Researcher: Which surface of the target does the binder cover?

Modeller: The target is a RelE/StbE family addiction module toxin from Treponema pedis. The binder, an antibody Fv, covers its first strand and the two helices that follow, where a hydrophobic patch lies between charged side chains.

Researcher: The target sequence is: MTVVLTNAAKKNLKALDKTAAKEIIKYLREIERLENPKIKGKSLKGNLSGLWRYRVMNYRILCRILEDKMIIYVIKIGHRKDVYSRIPVQV

The starting Fv is: VH: EVKLVESGPELKKPGETVKISCKASGFTFTDYRMNWVKQAPGKGLKWMGWINANTGKPTYADDFKGRFAFSLETSASTAYLQINNLKNEDTATYFCARMDYYLDDSTYWGQGTTLTVSS VL: DIVMTQAPATLSVTPGDRVSLSCRASQSDNVSVYWYQQKSHESPRLLLKYDNTLESGIPSRFSGSGSGSDFTLTINSVEPEDVGMYYCQNDNPLSPTFGGGTKLEIK

Predicted complex (target, then binder):
């Protein structure tokens, strides 16, 4: 699977302190190498149904897994207490 | 210092095969995607696709799904472009380029490899 | 694939002129552009990143603007060294296509 960041997710990543950003990037590279990216993370429920979430320290990575295109589309990256608000609705 | 050094000029006949190399230095090769870009004489830049050095998996632009193959030699920090069954319209300069991926928005280009295909 | 359309095809100017180069994307959602300069027999040179930030070492006379599907590269006061081809590239990581280019030349 290929990890792809939206422009919003790139901005999220650039706004983080450098150490946190490096750990998140390292995690995303590990996800790219998995045969099944869903062996890690969790599906979201309710209003956020259809999104997948990964955890790295106090940070969360919200993405959409597009299995037919072999793409993991990262929509938002943020701290656990902020990441679930104001989620972009477009893929 | 990020550097991309491509192999030298190629002269080929229609129907032959060419393999162009792009050797990378100054960065962690497996952290990036290597792009290939075609420029026919007097024409604009045309994105051909990329190969993800983390996974070894290529992605091809629609016009390059066929006779074109991207590959890697990770131990040599080298990306390859192979063109099979060469045609006259393959005459062009071919660039390798490291384009933005995560935190680094800068792009870095090889010097270009000139390919001439003529009978 | 996203089609990038650049205009004009050729722009003939006098040194000191303020010029604008147009780039239009076939789609408006989540598109931005990189801008490149290519001089004769050289590799492309990055001028502006997707957020219109100047690349290190690029003169401040270059600036970018636009949103949605319409983007502009502006050269505030053209210098003779600015002669060359200018390309926009969409920032779609799955299909980062180029525009056809604008040739900038001195009268």
């Amino acid at each position: 699977m290929t990890v792809v960041l939206t422009n919003a997710a790139k901005k999220n990543l650039k706004a983080l302190d450098k150490t946190a950003a490096k750990e998140i990037i390292k995690y995303l590279r590990e996800i790219e190498r998995l045969e099944n990216p869903k062996i890690k993370g969790k599906s979201l429920k309710g209003n956020l149904s259809g999104l997948w979430r990964y955890r790295v320290m106090n940070y969360r990575i919200l993405c959409r897994i597009l299995e037919d295109k072999m793409i993991i589309y990262v929509i938002k990256i943020g701290h656990r207490k902020d990441v679930y608000s104001r989620i972009p609705v477009q893929v | 210092e990020v550097k991309l050094v491509e192999s030298g000029p190629e002269l080929k006949k229609p129907g032959e095969t060419v393999k162009i190399s792009c050797k990378a230095s100054g960065f962690t090769f497996t952290d990036y995607r290597m792009n290939w870009v075609k420029q026919a004489p007097g024409k604009g830049l045309k994105w051909m696709g990329w190969i993800n050095a983390n996974t070894g998996k290529p992605t091809y632009a629609d016009d390059f799904k066929g006779r074109f193959a991207f590959s890697l030699e990770t131990s040599a920090s080298t990306a390859y472009l192979q063109i099979n069954n060469l045609k006259n319209e393959d005459t062009a300069t071919y660039f390798c380029a490291r384009m933005d991926y995560y935190l680094d928005d800068s792009t870095y280009w090889g010097q270009g490899t000139t390919l001439t295909v003529s009978s | 694939d996203i089609v990038m359309t650049q205009a004009p095809a050729t722009l003939s100017v006098t040194p000191g002129d303020r010029v604008s180069l147009s780039c239009r994307a076939s789609q408006s959602d989540n598109v931005s552009v990189y801008w490149y300069q290519q001089k004769s027999h050289e590799s492309p040179r990055l001028l502006l990143k997707y957020d219109n930030t100047l690349e290190s070492g690029i003169p401040s006379r270059f600036s970018g603007s636009g949103s949605g599907s319409d983007f502009t590269l502006t050269i505030n006061s053209v210098e003779p060294e600015d002669v060359g081809m200018y390309y926009c590239q969409n920032d779609n990581p799955l299909s980062p296509t180029f525009g056809g280019g604008t040739k900038l030349e001195i009268k």

Modeller: All structures and binding effects here are inferred by computation, not observed. H: and L: mark the binder's heavy and light chains, and target residues have no prefix. Numbering is sequential along each chain, and the reference is the best design so far.

Researcher: What does serine in place of H:Asp31, in CDR-H1, do?

Modeller: It scores below the starting design. The aspartate lies against Arg29, forming a salt bridge and a backbone hydrogen bond, while serine only grazes it. Losing the charge pairing is the likely cost.

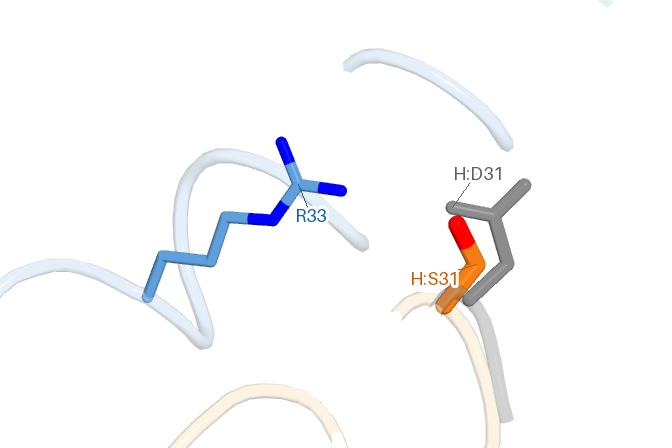
Serine in place of H:Asp31 near Arg33, with the old binder overlaid on the new pose, the old side chain gray, the new one orange and target residues blue. Each close-up shows one of several predicted models, with close polar atoms joined by dashes; only those that persist from model to model count as bonds in the text.

Researcher: And isoleucine in place of H:Asp31, histidine in place of L:Tyr50 and leucine in place of L:Pro93?

Modeller: That is far inferior by the score. The original residues pair with Arg29, hydrogen-bond to Lys14 and rest on Val4, respectively. The variant cannot be placed reliably, so no new contacts explain the drop.

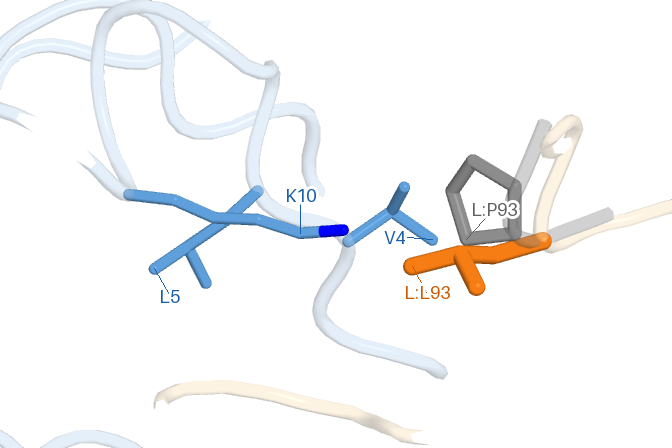
Leucine in place of L:Pro93, with Val4, Leu5 and Lys10.

Researcher: What about isoleucine in place of H:Asn52, methionine in place of H:Tyr101, valine in place of H:Leu103 and aspartate in place of L:Ser32?

Modeller: The predicted effect is strongly negative, and the pose is uncertain. Isoleucine cannot reproduce the asparagine's hydrogen bond to Glu32, and valine may fall short of leucine's reach to Leu13, Lys14 and Ile25. Neither explanation is tested separately.

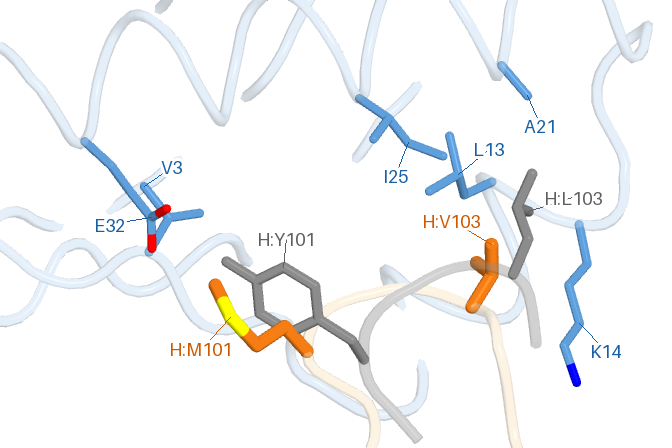
Valine in place of H:Leu103 and methionine in place of H:Tyr101, with Leu13, Lys14, Ile25 and Glu32.

Researcher: How does isoleucine in place of L:Leu94, in CDR-L3, fare?

Modeller: It scores above the start and becomes the reference. Leucine touches Val4 and Ile71, whereas isoleucine keeps only Ile71. Its branching may suit these hydrophobic strand residues, but the contacts do not explain the gain.

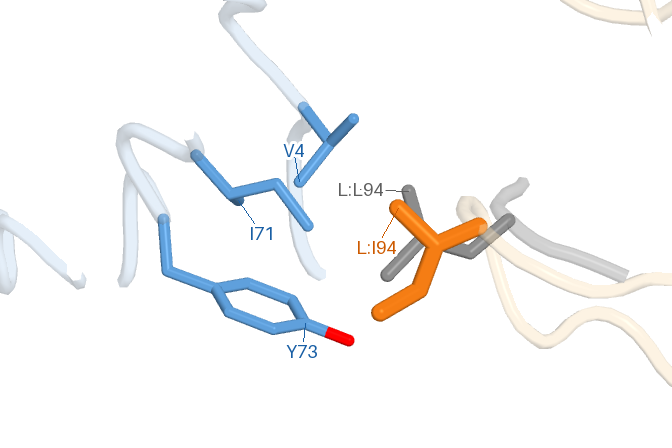
Isoleucine in place of L:Leu94, with Val4, Ile71 and Tyr73.

Researcher: Take alanine in place of H:Arg33, threonine in place of H:Tyr101, glycine in place of L:Ser32 and lysine in place of L:Tyr50.

Modeller: This trial scores far below the reference, with no dependable pose. Alanine cannot make arginine's hydrogen bond to the Val3 backbone. Lysine replaces a ring resting on Asn7 and may be repelled by nearby target lysines.

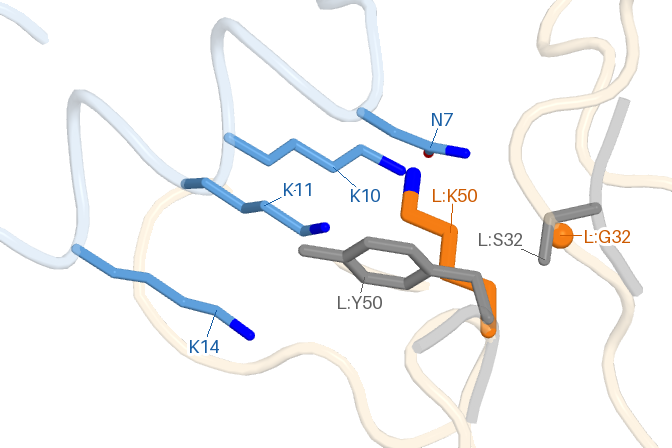
Lysine in place of L:Tyr50 and glycine in place of L:Ser32, overlaid on the earlier pose, with Asn7, Lys10, Lys11 and Lys14.

Researcher: And glutamate in place of H:Thr30, isoleucine in place of H:Lys57 and asparagine in place of L:Asp91?

Modeller: The predicted effect is positive, and all three carry forward. Neither new heavy-chain residue has a steady contact, and L:Asn91 gives up the aspartate's hydrogen bond to Asn7. The benefit may be indirect: L:Asn30 now bonds to the Asn7 backbone, H:Asn54 meets Arg29 and L:Ile94 reaches Val4.

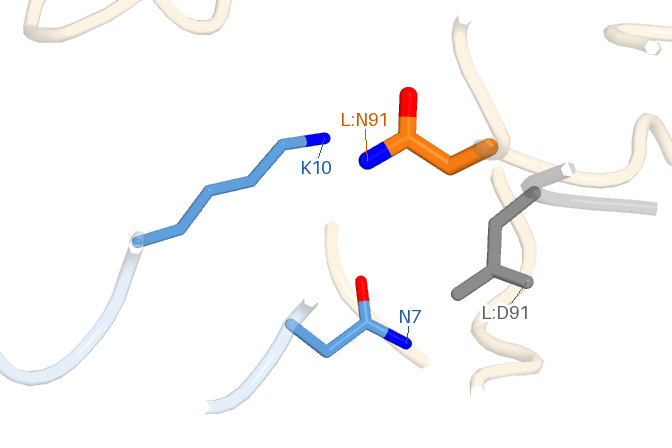
Asparagine in place of L:Asp91, with Asn7 and Lys10.

Researcher: What of alanine in place of H:Arg33, tryptophan in place of H:Tyr102, isoleucine in place of H:Leu103 and glutamate in place of L:Asp29?

Modeller: The variant is inferior by the score. In CDR-H3, tryptophan trades Leu13 for Val3 and Arg29, while isoleucine keeps leucine's partners. Alanine loses both the Val3 hydrogen bond and a salt bridge to Glu32, plausibly part of the cost.

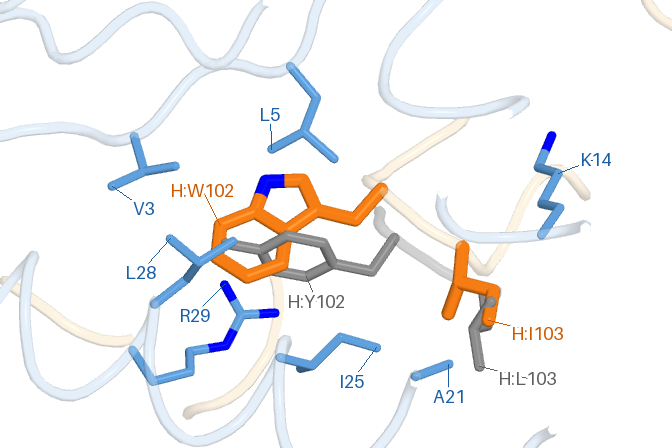
Tryptophan in place of H:Tyr102 and isoleucine in place of H:Leu103, with Val3, Leu5, Lys14, Ile25 and Leu28.

Researcher: Consider glycine in place of H:Leu103, tyrosine in place of L:Asp29 and glutamate in place of L:Tyr50.

Modeller: Together they score below the reference. The new tyrosine reaches Gln90 and Val91, and glutamate exchanges contact with Lys14 for a salt bridge to Lys10. Glycine has no side chain to cover Leu13, Lys14 and Ile25, which may outweigh those additions.

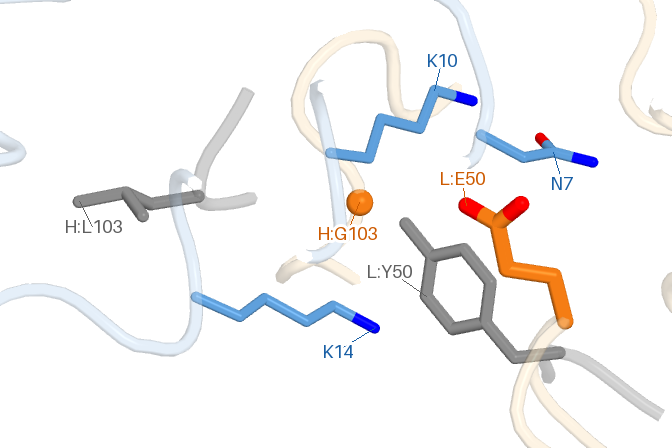
Glycine in place of H:Leu103 and glutamate in place of L:Tyr50, with Asn7, Lys10 and Lys14 and the old binder overlaid on the new pose.

Researcher: How about lysine in place of H:Asn52, serine in place of L:Asp29 and asparagine in place of L:Ser32?

Modeller: By the score, that is far inferior. Lysine bonds to the Met1 backbone instead of Glu32, despite their opposite charges, and neighbouring H:Asn54 loses its bonds to Glu32 and Arg33. Both light-chain positions make little or no contact, so disruption of CDR-H2 seems the likelier cause.

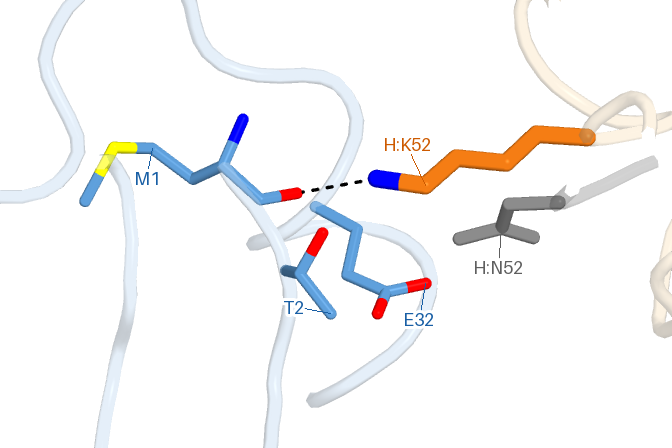
Lysine in place of H:Asn52, with Met1, Thr2 and Glu32.

Researcher: And threonine in place of H:Glu30, phenylalanine in place of H:Arg33, valine in place of H:Thr55 and aspartate in place of L:Asn30?

Modeller: This set is superior by the score and becomes the reference. Phenylalanine gives up arginine's polar links to Val3 and Glu32 to lie against Thr2 and Val4. Valine keeps Glu32 and adds Arg33, while the restored threonine has no steady partner.

In CDR-L1, aspartate drops a bond to Tyr73 but hydrogen-bonds to the backbones of both Asn7 and Ala8. These begin a helix, where exposed amide groups generally welcome a negative charge. No swap can take the credit alone.

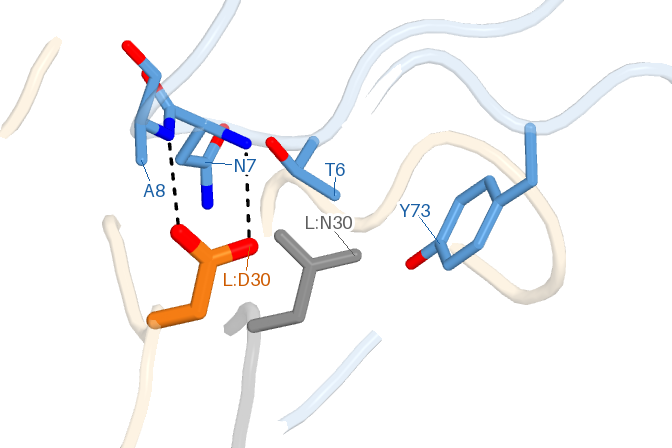
Aspartate in place of L:Asn30, with Thr6, Asn7, Ala8 and Tyr73.

Researcher: What follows from tyrosine in place of H:Asp31, isoleucine in place of H:Tyr102 and tyrosine in place of L:Ile94?

Modeller: A large negative effect is predicted. The Arg29 salt bridge disappears, and L:Tyr94 touches Ile71 instead of Val4 and Tyr73. H:Ile102 keeps Leu5 and Ile25 but misses Leu13 and Leu28, and H:Leu103 slips off Leu13 and Lys14, suggesting a poorly filled hydrophobic patch.

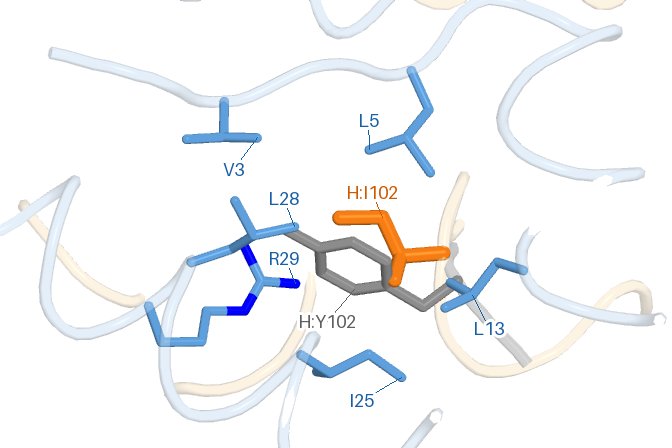
Isoleucine in place of H:Tyr102, with Leu5, Leu13, Ile25 and Leu28.

Researcher: Take aspartate in place of H:Asn54, and threonine in place of both L:Tyr50 and L:Asn91.

Modeller: It scores about level, so the reference stays. Aspartate trades asparagine's hydrogen bonds for a salt bridge with Arg33 but sits near Glu32, so attraction and repulsion may cancel. L:Thr50 loses Lys14, while L:Thr91 bonds to Asn7 and Lys10.

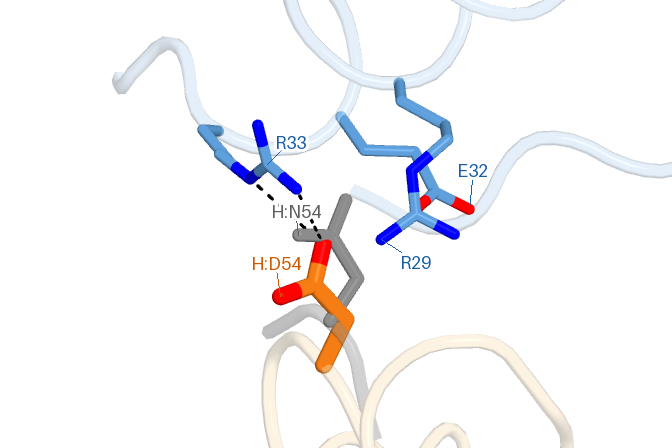
Aspartate in place of H:Asn54, with Arg29, Glu32 and Arg33.

Researcher: What about glutamine in place of H:Trp50, tyrosine in place of H:Asn52, glutamate in place of H:Asn54 and tryptophan in place of L:Asp30?

Modeller: The variant scores far below the reference and sits differently. The changed CDR-H2 residues leave Thr2, Glu32 and Arg33 for the area around Thr19 and Lys22. L:Trp30 spreads over the first strand without aspartate's hydrogen bonds. Losing several polar anchors together may explain the shift.

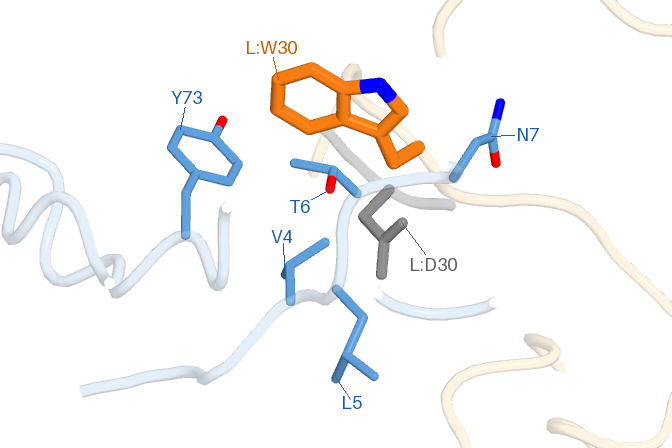
Tryptophan in place of L:Asp30, with Val4, Thr6, Asn7 and Tyr73 and the old binder overlaid on the new pose.

Researcher: And leucine in place of H:Asn52, alone?

Modeller: It is far inferior by the score. Leucine touches Thr2 and Glu32 but cannot hydrogen-bond to them as asparagine does. The two are similar in size, which points to the polar amide as what matters.

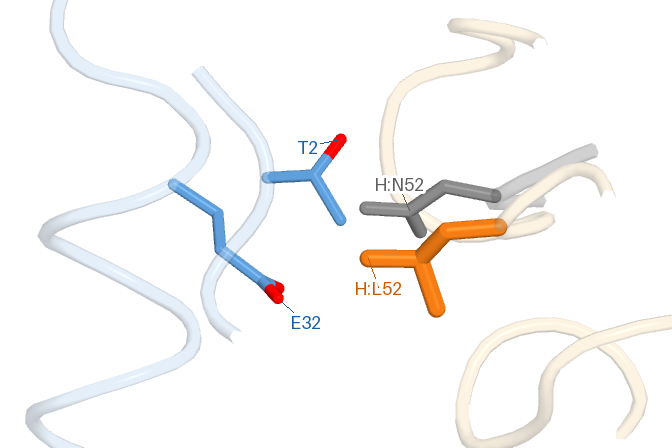
Leucine in place of H:Asn52, with Thr2 and Glu32.

Researcher: Consider tyrosine in place of H:Asp105, glutamate in place of L:Asp29, and serine in place of both L:Tyr50 and L:Pro93.

Modeller: The predicted effect is negative. Lys14 loses its salt bridge with H:Asp105 and the ring of L:Tyr50, and L:Ser93 only brushes Val4, where proline sits snugly. H:Asp104 picks up salt bridges to Lys10 and Lys14, apparently without making up the difference.

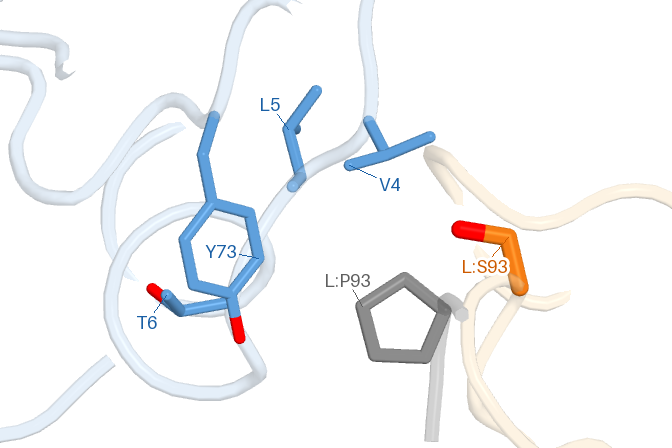
Serine in place of L:Pro93, with Val4, Leu5, Thr6 and Tyr73.

Researcher: How do glutamate in place of H:Tyr101, serine in place of L:Asp29, asparagine in place of L:Tyr50 and leucine in place of L:Ile94 fare?

Modeller: They score below the reference. Glutamate finds no steady partner, and asparagine hardly reaches Lys14. Leucine adds Ile71 to Val4 and Tyr73, yet it reverses the earlier favorable swap, so extra contact need not mean a better fit.

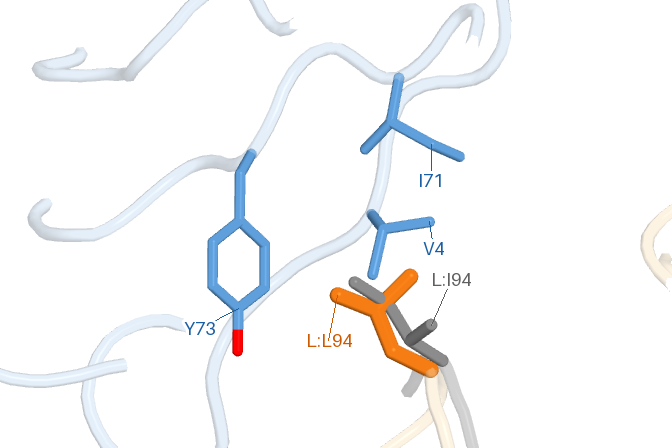
Leucine in place of L:Ile94, with Val4, Ile71 and Tyr73.

Researcher: What does phenylalanine in place of H:Asn52 do?

Modeller: Its predicted effect is strongly negative. Like leucine, the ring meets Thr2 and Glu32 without hydrogen bonds. H:Asn54 also loses its bond to the Arg29 backbone and H:Val55 leaves Glu32, perhaps through crowding.

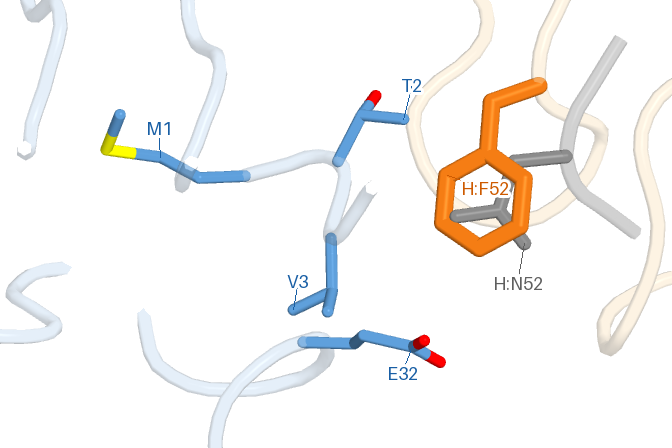
Phenylalanine in place of H:Asn52, with Met1, Thr2, Val3 and Glu32.

Researcher: And proline in place of H:Tyr101, leucine in place of H:Tyr102, asparagine in place of L:Asp30 and valine in place of L:Pro93?

Modeller: That scores far below the reference. H:Leu102 touches Leu5 and Arg29 but abandons Leu13, Ile25 and Leu28, and proline may distort the loop. L:Asn30 bonds to Tyr73 instead of the helix backbone, while valine preserves the Val4 contact.

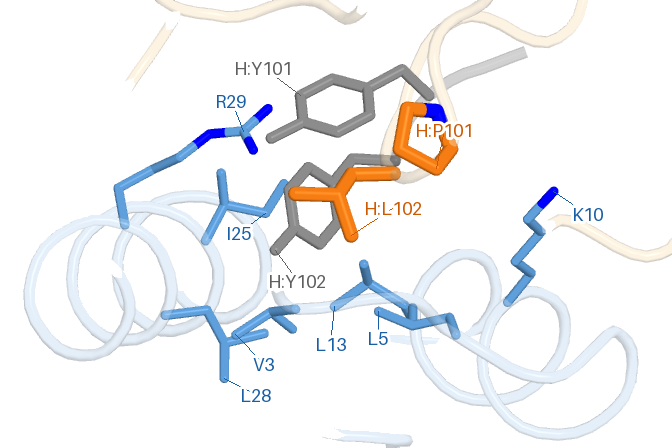
Leucine in place of H:Tyr102 and proline in place of H:Tyr101, with Leu5, Leu13, Ile25, Leu28 and Arg29.

Researcher: Which design is best overall?

Modeller: The one from the tenth trial, which scores far above the start and has a confidently predicted interface. It differs from the start by H:Phe33, H:Val55, H:Ile57, L:Asp30, L:Asn91 and L:Ile94.

Its sequence is: VH: EVKLVESGPELKKPGETVKISCKASGFTFTDYFMNWVKQAPGKGLKWMGWINANVGIPTYADDFKGRFAFSLETSASTAYLQINNLKNEDTATYFCARMDYYLDDSTYWGQGTTLTVSS VL: DIVMTQAPATLSVTPGDRVSLSCRASQSDDVSVYWYQQKSHESPRLLLKYDNTLESGIPSRFSGSGSGSDFTLTINSVEPEDVGMYYCQNNNPISPTFGGGTKLEIK

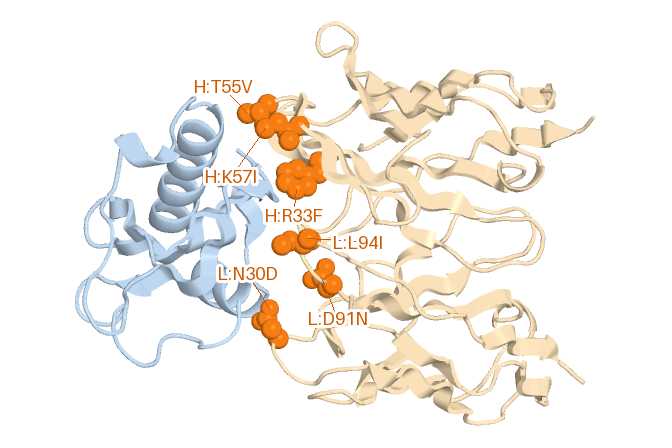
The final complex, with the target pale blue, the binder pale orange and side chains that differ from the start as orange spheres.

Researcher: What does this target want from a binder?

Modeller: From single swaps, the predictions favor a small hydrogen-bonding amide at H:Asn52 for Thr2 and Glu32, an acid at H:Asp31 for Arg29, and a beta-branched hydrophobic side chain at L:Ile94.

Combined swaps give less certain support for aromatic H:Tyr102 and aliphatic H:Leu103 over Leu5, Leu13, Ile25 and Leu28. The same holds for H:Phe33 on the first strand, acidic L:Asp30 at the helix start, and H:Asp105 opposite Lys14.

The predictions favor avoiding nonpolar or bulky replacements for H:Asn52, smaller side chains over the hydrophobic patch, and peripheral contacts gained at the expense of these central ones.